Design review of a minibinder against ribosomal protein bS6

The target was small ribosomal subunit protein bS6 from a Lentisphaerota bacterium.

Target sequence: MNGVEPMMKKYDALYIFVNAPKDEGLDNLIEKVGAEITRLGGELVGSETLGKRNFARPMRKRDSGVYIRIRFAIEPDKIAALRARYAIMEEVFRVQILSVDERREQLVIDQAARRKAKAEAAAADAEEAAADADDDDSDDDR

Starting binder sequence: SRDQIEFAFNYADFVRGDPNASPELIYRELEAIEERLREVVADPNSSDRTRRVLRDAIRAIDREIEDGTGEGLEKAYNLIESLL

Here is the predicted structure of the unmutated complex.
């Protein structure tokens, strides 16, 4: 291989586990699915437990599951192999792998912050206007 | 497929009820729903009605990503539910 450097891209894997009733067992499952990523040369960025939820509709006759997200970096040509590995792991009830666009992600975060700041400013203006109206209403010169 | 629609529905329900959602997390979750719906729309076995309904759900999610009001997610939830 001359002159070709591996290009790593970031992904999120969104997992559902149906057989993980306890936090300690959940950590072991996270480690197990994470090991498949590192075995293919990937690097783990972080993990997040999103929580246990009852499904609004049963999935394959299961009523609930635990949702986990792992962010990682890996060569894009390894994603098919990673998906194939998870497909045969009974522990993994479902997994969805999404690419990460950090520029777009930051843009959405910035937009949400601007919306919050605008809403707070509008609330402050409305509170000030109400206070001024109360002062005027104390006038009895009609 | 129906299995993918059920997954998208259950994930949309999870997102709408998540009290700890940061803007970053909500965005990622909405994208996950959207990608799943796009896969169903692209599936040659999907009916025309399924494709039309899910295209509407995708547009509602796009609006939710843009404005963050909760209204788009609620609409997408109801549209996806209508196929189940």
């Amino acid at each position: 291989m001359n002159g070709v450097e591996p290009m790593m891209k970031k992904y999120d894997a969104l997992y559902i586990f149906v057989n993980a009733p306890k936090d300690e067992g959940l950590d072991n499952l996270i480690e197990k699915v994470g090991a498949e990523i590192t075995r293919l040369g990937g690097e783990l960025v972080g993990s997040e437990t999103l929580g246990k939820r009852n499904f609004a509709r049963p999935m394959r006759k299961r009523d609930s599951g635990v949702y986990i997200r792992i962010r990682f970096a890996i060569e894009p040509d390894k994603i098919a192999a990673l998906r194939a590995r998870y497909a045969i792991m009974e522990e993994v009830f479902r997994v969805q792998i999404l690419s990460v666009d950090e520029r777009r992600e930051q843009l959405v975060i910035d937009q949400a912050a601007r919306r919050k700041a605008k809403a707070e400013a509008a609330a402050a203006d409305a509170e000030e206007a109400a206070a001024d109206a109360d002062d005027d209403d104390s006038d009895d010169d009609r | 497929s129906r299995d993918q629609i059920e997954f998208a529905f259950n994930y949309a329900d999870f997102v709408r009820g998540d009290p700890n959602a940061s803007p970053e997390l909500i965005y990622r979750e909405l994208e996950a729903i959207e990608e799943r719906l796009r896969e169903v729309v692209a599936d040659p076995n999907s009916s025309d009605r399924t494709r039309r309904v899910l295209r509407d759900a995708i547009r509602a999610i796009d609006r939710e990503i843009e404005d963050g009001t909760g209204e788009g997610l609620e609409k997408a939830y109801n549209l996806i539910e209508s196929l189940l």

All structures and effects on binding described here are a model's predictions, and none was measured.

Round 1 combined N10R, D13E and A32G, and the predicted affinity trailed far behind that of the parent sequence (the best design so far). The binder's Asn10 had rested on target Phe55 and Met59 and hydrogen-bonded to the backbone of Ala56 and Arg57. Binder Asp13 had touched target Ala56, and binder Ala32 had made a backbone hydrogen bond to target Gln96. The variant had no reliable docked position, so the blame could not be divided.

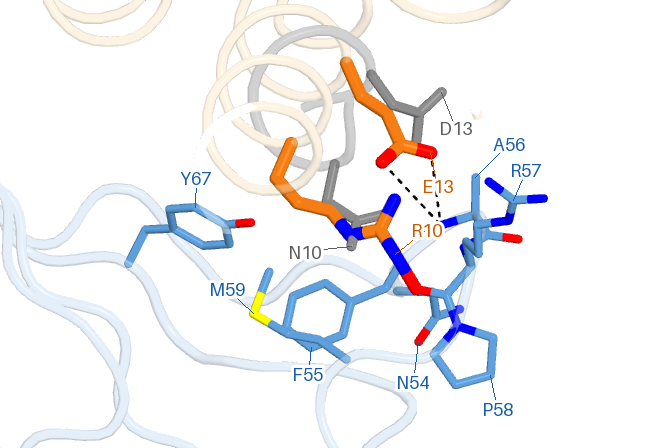
N10R and D13E beside target Phe55, Ala56, Arg57 and Met59, with old side chains gray, new ones orange and target residues blue. The close-ups each come from a single predicted structure, whose polar contacts are dashed; the description keeps to bonds found in a majority of the models.

In round 2, modelled binding after F9W and D13Y was far worse. Both binder positions had lain against target Ala56, with Phe9 also reaching Arg57. The model could not place the variant confidently, perhaps because this target loop lacked room for the larger side chains.

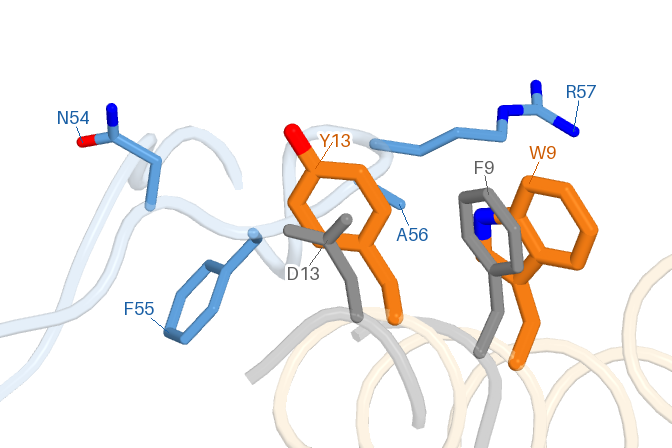
F9W and D13Y near target Phe55, Ala56 and Arg57.

Round 3 tested N10K alone, and the variant was expected to bind far more weakly. Again no dependable complex emerged. Lysine, like arginine earlier, put a long, positive side chain beside target Arg57, and probably could not reproduce the short amide's hydrogen bonds to the loop backbone.

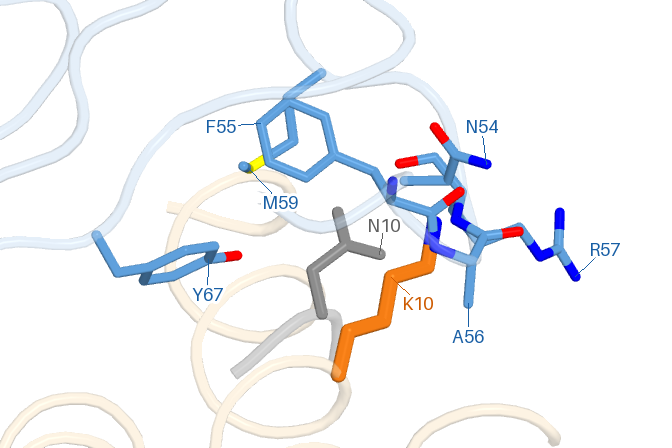
N10K, overlaid on the earlier design's pose, with target Phe55, Ala56, Arg57 and Met59.

The predicted affinity conferred by L84S in round 4 fell far below the parent's. The binder's terminal Leu84 had leaned on target Arg57, and with serine the docking became uncertain. That one contact hardly explained so large a loss.

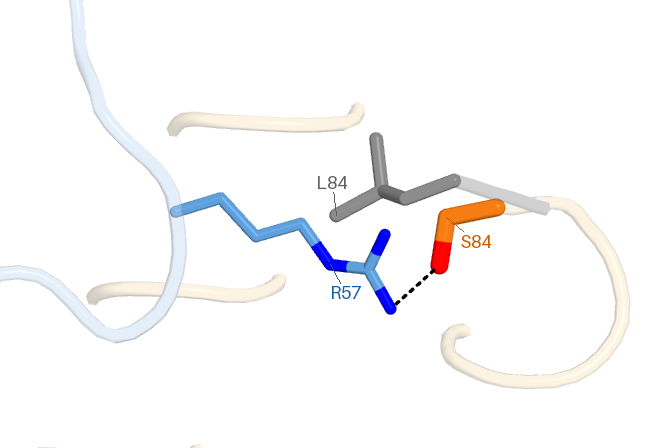
L84S next to target Arg57.

In round 5, computed binding after E6L was better, and this variant became the parent sequence. The binder's Glu6, in the first helix, had only grazed target Pro58 and Met59. Leucine settled against target Arg57 and Met59, and binder Glu81 gained a salt bridge to Arg57. A nonpolar side chain presumably suited methionine and the hydrocarbon stem of arginine better than a carboxylate had.

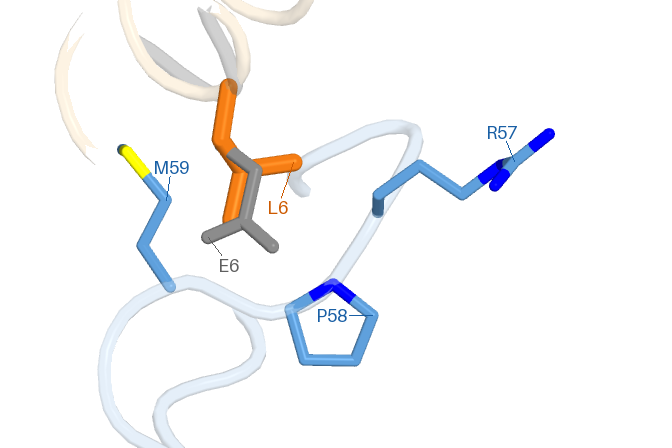
E6L with target Arg57, Pro58 and Met59.

The round 6 variant, with G17D, P23I and E35Q, was predicted to bind less well and was dropped. Binder Ile23 added target Ile109 to proline's contact with Ala112, and Gln35 stayed on target Leu98. Binder Asp17 found no lasting partner, although neighboring Asp18 paired with target Arg53. Meanwhile binder Arg28 lost its salt bridge to target Asp12 and came near Arg69, a like charge, which may have outweighed the gains.

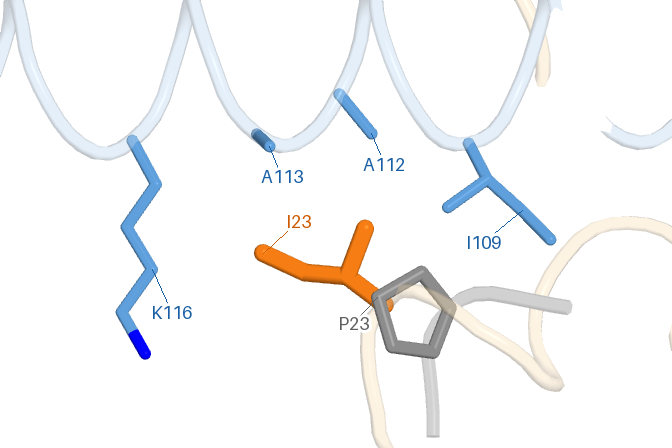
P23I near target Ile109 and Ala112.

Round 7 brought E24L, R28V and R36I to the binder's second helix. Their predicted affinity exceeded the parent's, and all three were carried forward. Binder Arg28 had paired with target Asp12 and bonded to the Ser99 backbone, but sat close to Arg71; valine instead packed against target Asp12 and Leu14. Binder Ile36 kept arginine's contact with target Gln96 without placing a positive charge by Arg94. Binder Leu24 lay on target Glu105, as the similarly charged glutamate had. Relief of charge repulsion plausibly helped, though no substitution was isolated.

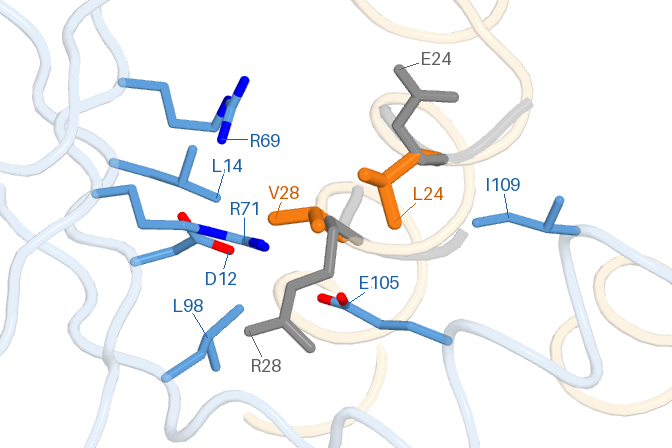
R28V and E24L with target Asp12, Leu14, Arg71 and Glu105.

In round 8, modelled binding after F7Q, E31K and E81D was on par with that of the parent, which was retained. Binder Gln7 gave up phenylalanine's contact with target Met59 but hydrogen-bonded to Arg94, possibly an even trade. Binder Lys31 only brushed target Leu98, and the shorter Asp81 preserved the salt bridge to target Arg57.

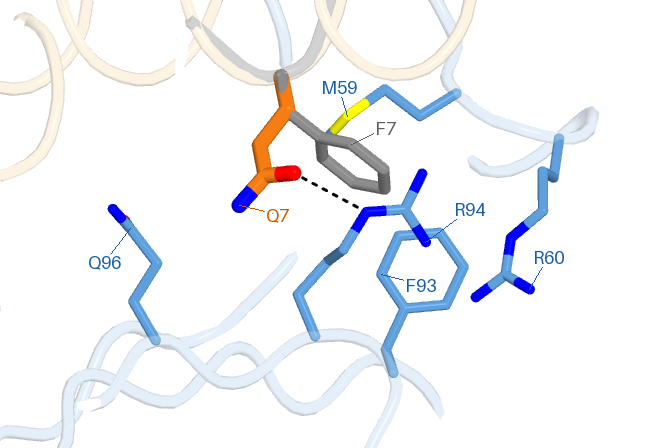
F7Q among target Met59, Phe93, Arg94 and Gln96.

The P19Q variant of round 9 was expected to bind about equally and was not kept. Pro19, in a binder loop, had scarcely reached target Arg53, and glutamine made no consistent contact. A backbone hydrogen bond from binder Gly17 to that arginine disappeared without evident cost.

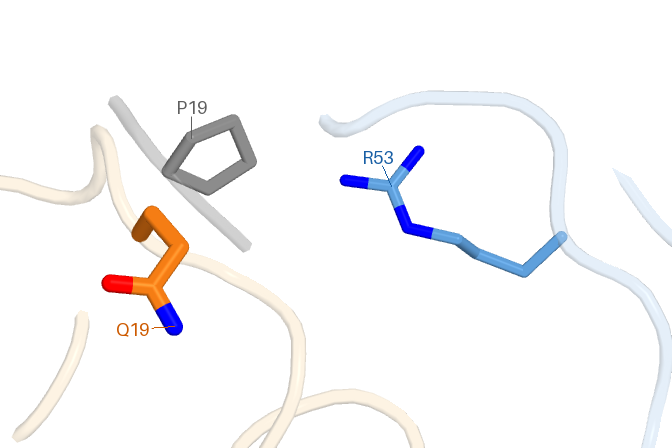
P19Q near target Arg53.

The predicted affinity conferred by E66Y in round 10 roughly equalled the parent's, so glutamate stayed. Both residues, in the binder's third helix, made a backbone hydrogen bond to target Arg115, an interaction that seemed indifferent to the side chain.

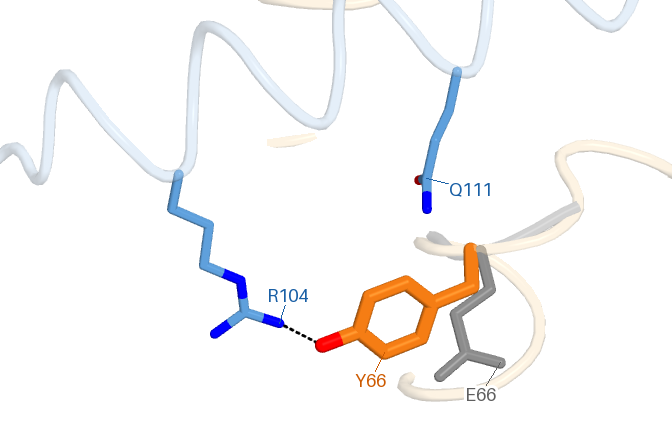
E66Y with target Arg104 and Gln111.

In round 11, computed binding after P19Y was about the same, and the parent stood. Like glutamine, tyrosine found no steady hold on the target, suggesting that this loop position lay outside the useful interface. Elsewhere, binder Phe14 reached target Gly51 and binder Ile36 reached target Arg94, while binder Glu35 lost its hydrogen bond to target Gln96.

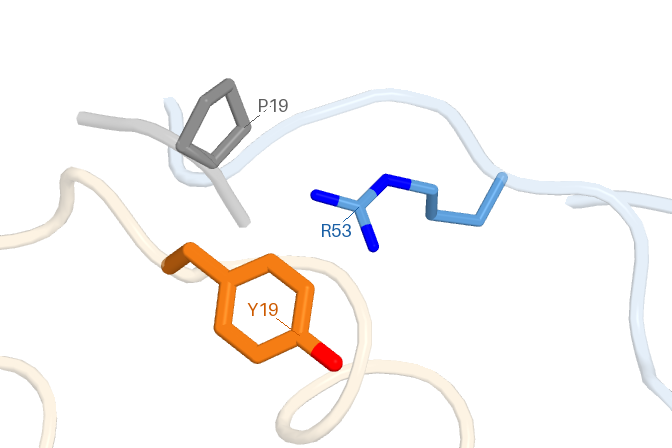
P19Y near target Arg53.

The L24S variant of round 12 was predicted to bind about as well as the parent and was set aside. Binder Ser24 replaced leucine's packing on target Glu105 with hydrogen bonds to Glu105 and Arg69. Binder Pro23 and Ile26 gained contacts on the target helix around Val108, while the backbone bonds to target Arg115 were lost. Position 24 apparently did not need to be hydrophobic.

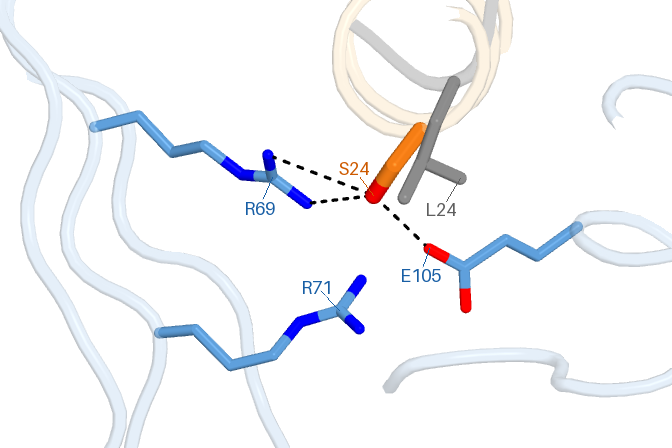
L24S with target Arg69, Arg71 and Glu105.

The predicted affinity conferred by A32V in round 13 trailed the parent's by a wide margin. Binder Ala32 had sat against target Leu98, and valine touched Leu14 and Gln96 as well. Despite the added contacts, the branched side chain probably crowded a spot where the helix lay close to the target's strands. Binder Glu35 also lost its bond to target Gln96, but that had been tolerated in rounds 8 and 11.

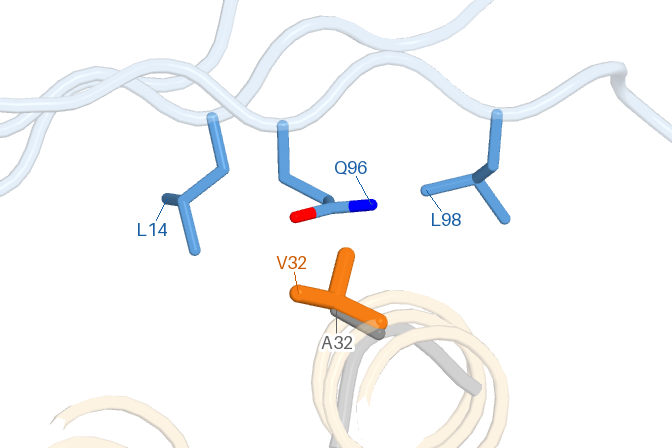
A32V against target Leu14, Gln96 and Leu98.

In round 14, modelled binding after E35N and D67E matched the parent's, and neither was adopted. Binder Asn35 remained on target Leu98 without glutamate's hydrogen bond to Gln96, again suggesting that this bond was dispensable. Binder Glu67 kept the backbone bond to target Arg115, and binder Asp3 gained a salt bridge to target Arg60.

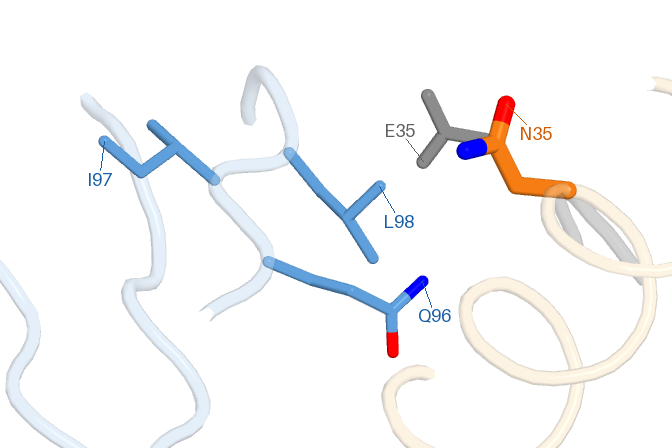
E35N beside target Gln96, Ile97 and Leu98.

The round 15 variant, with F9L and E31K, was expected to bind better and became the parent sequence. Binder Leu9 kept phenylalanine's contact with target Arg57 but released Ala56. Binder Glu31 had hardly engaged the target, whereas Lys31 hydrogen-bonded to the backbone of target Ser99, a bond it had not made in round 8. The smaller residue by the loop, the new bond or both could have accounted for the gain. Binder Leu84 no longer touched target Arg57, so that contact appeared inessential here.

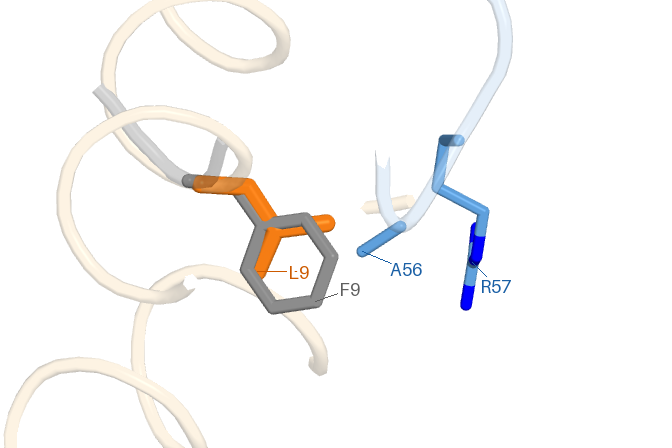
F9L with target Ala56 and Arg57.

Round 16 combined Y11F, D67E and E81D, whose predicted affinity was level with the parent's, and none was kept. Binder Phe11 covered target Leu14 and Tyr67 as tyrosine had, implying that the ring mattered more than the hydroxyl. Binder Glu67 and Asp81 maintained their links to target Arg115 and Arg57 respectively, while binder Phe7 shifted from target Met59 toward Val95 and Gln96.

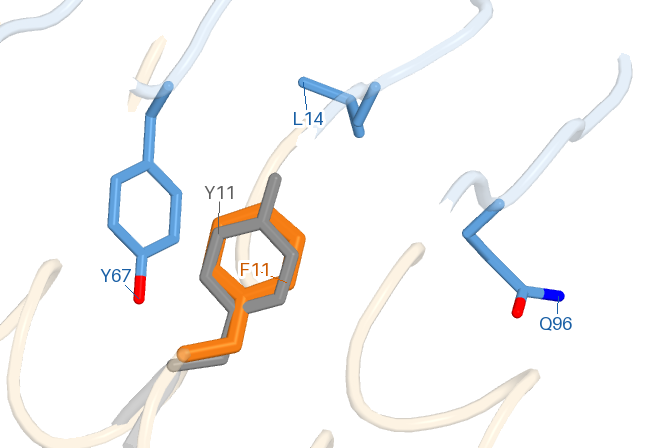
Y11F with target Leu14, Tyr67 and Gln96.

In round 17, computed binding after D67E alone was on par with that of the parent, which remained in place. The backbone hydrogen bond to target Arg115 persisted, and the longer side chain added no contact of its own.

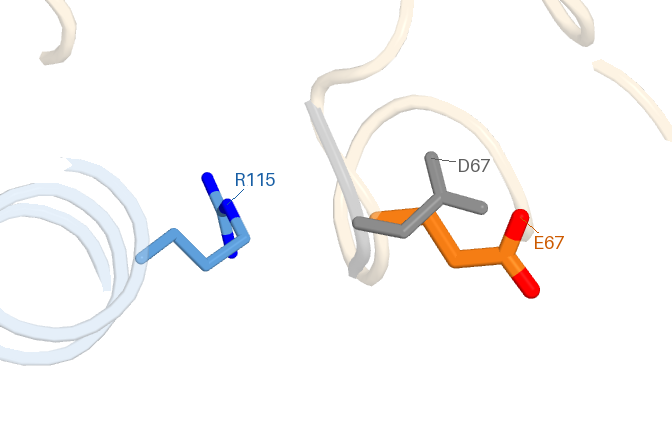
D67E near target Arg115.

The best design was the round 15 variant, carrying E6L, F9L, E24L, R28V, E31K and R36I. It had a confidently modelled interface and was predicted to bind far better than the starting design.

Final binder sequence: SRDQILFALNYADFVRGDPNASPLLIYVELKAIEEILREVVADPNSSDRTRRVLRDAIRAIDREIEDGTGEGLEKAYNLIESLL

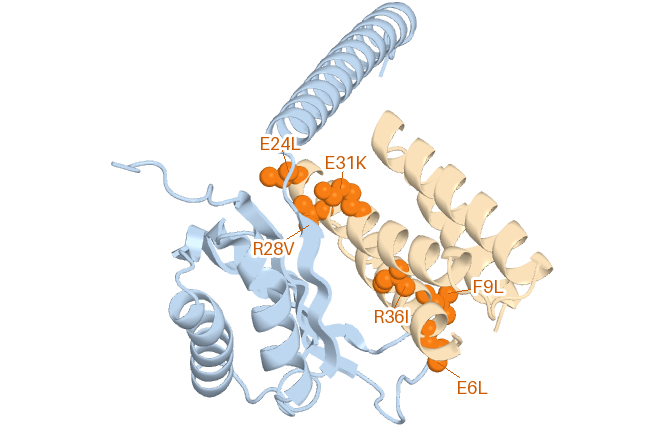
The final complex, with the target pale blue, the binder pale orange and side chains that differ from the start as orange spheres.

Along the target loop from Phe55 to Met59, the predictions favored asparagine at binder position 10 to bond with the backbone, leucines at 6 and 9 against target Arg57, and an acid at 81 to pair with it. Aromatic rings at binder positions 7, 11 and 14 covered target Ile16, Leu14, Leu50 and Tyr67, although position 7 accepted glutamine in one combination and 14 was never varied. On the second helix, the favored set was an uncharged residue at 24, compact nonpolar residues at 28 and 36, lysine at 31 and a small alanine at 32, with several of these supported only in combination. Binder positions 19, 66 and 67 tolerated the changes tried. The predictions argued against long positive side chains at 10, larger aromatics at 9 and 13 together, extra bulk at 32 and serine at 84, and they suggested keeping positive charges away from target Arg71 and Arg94.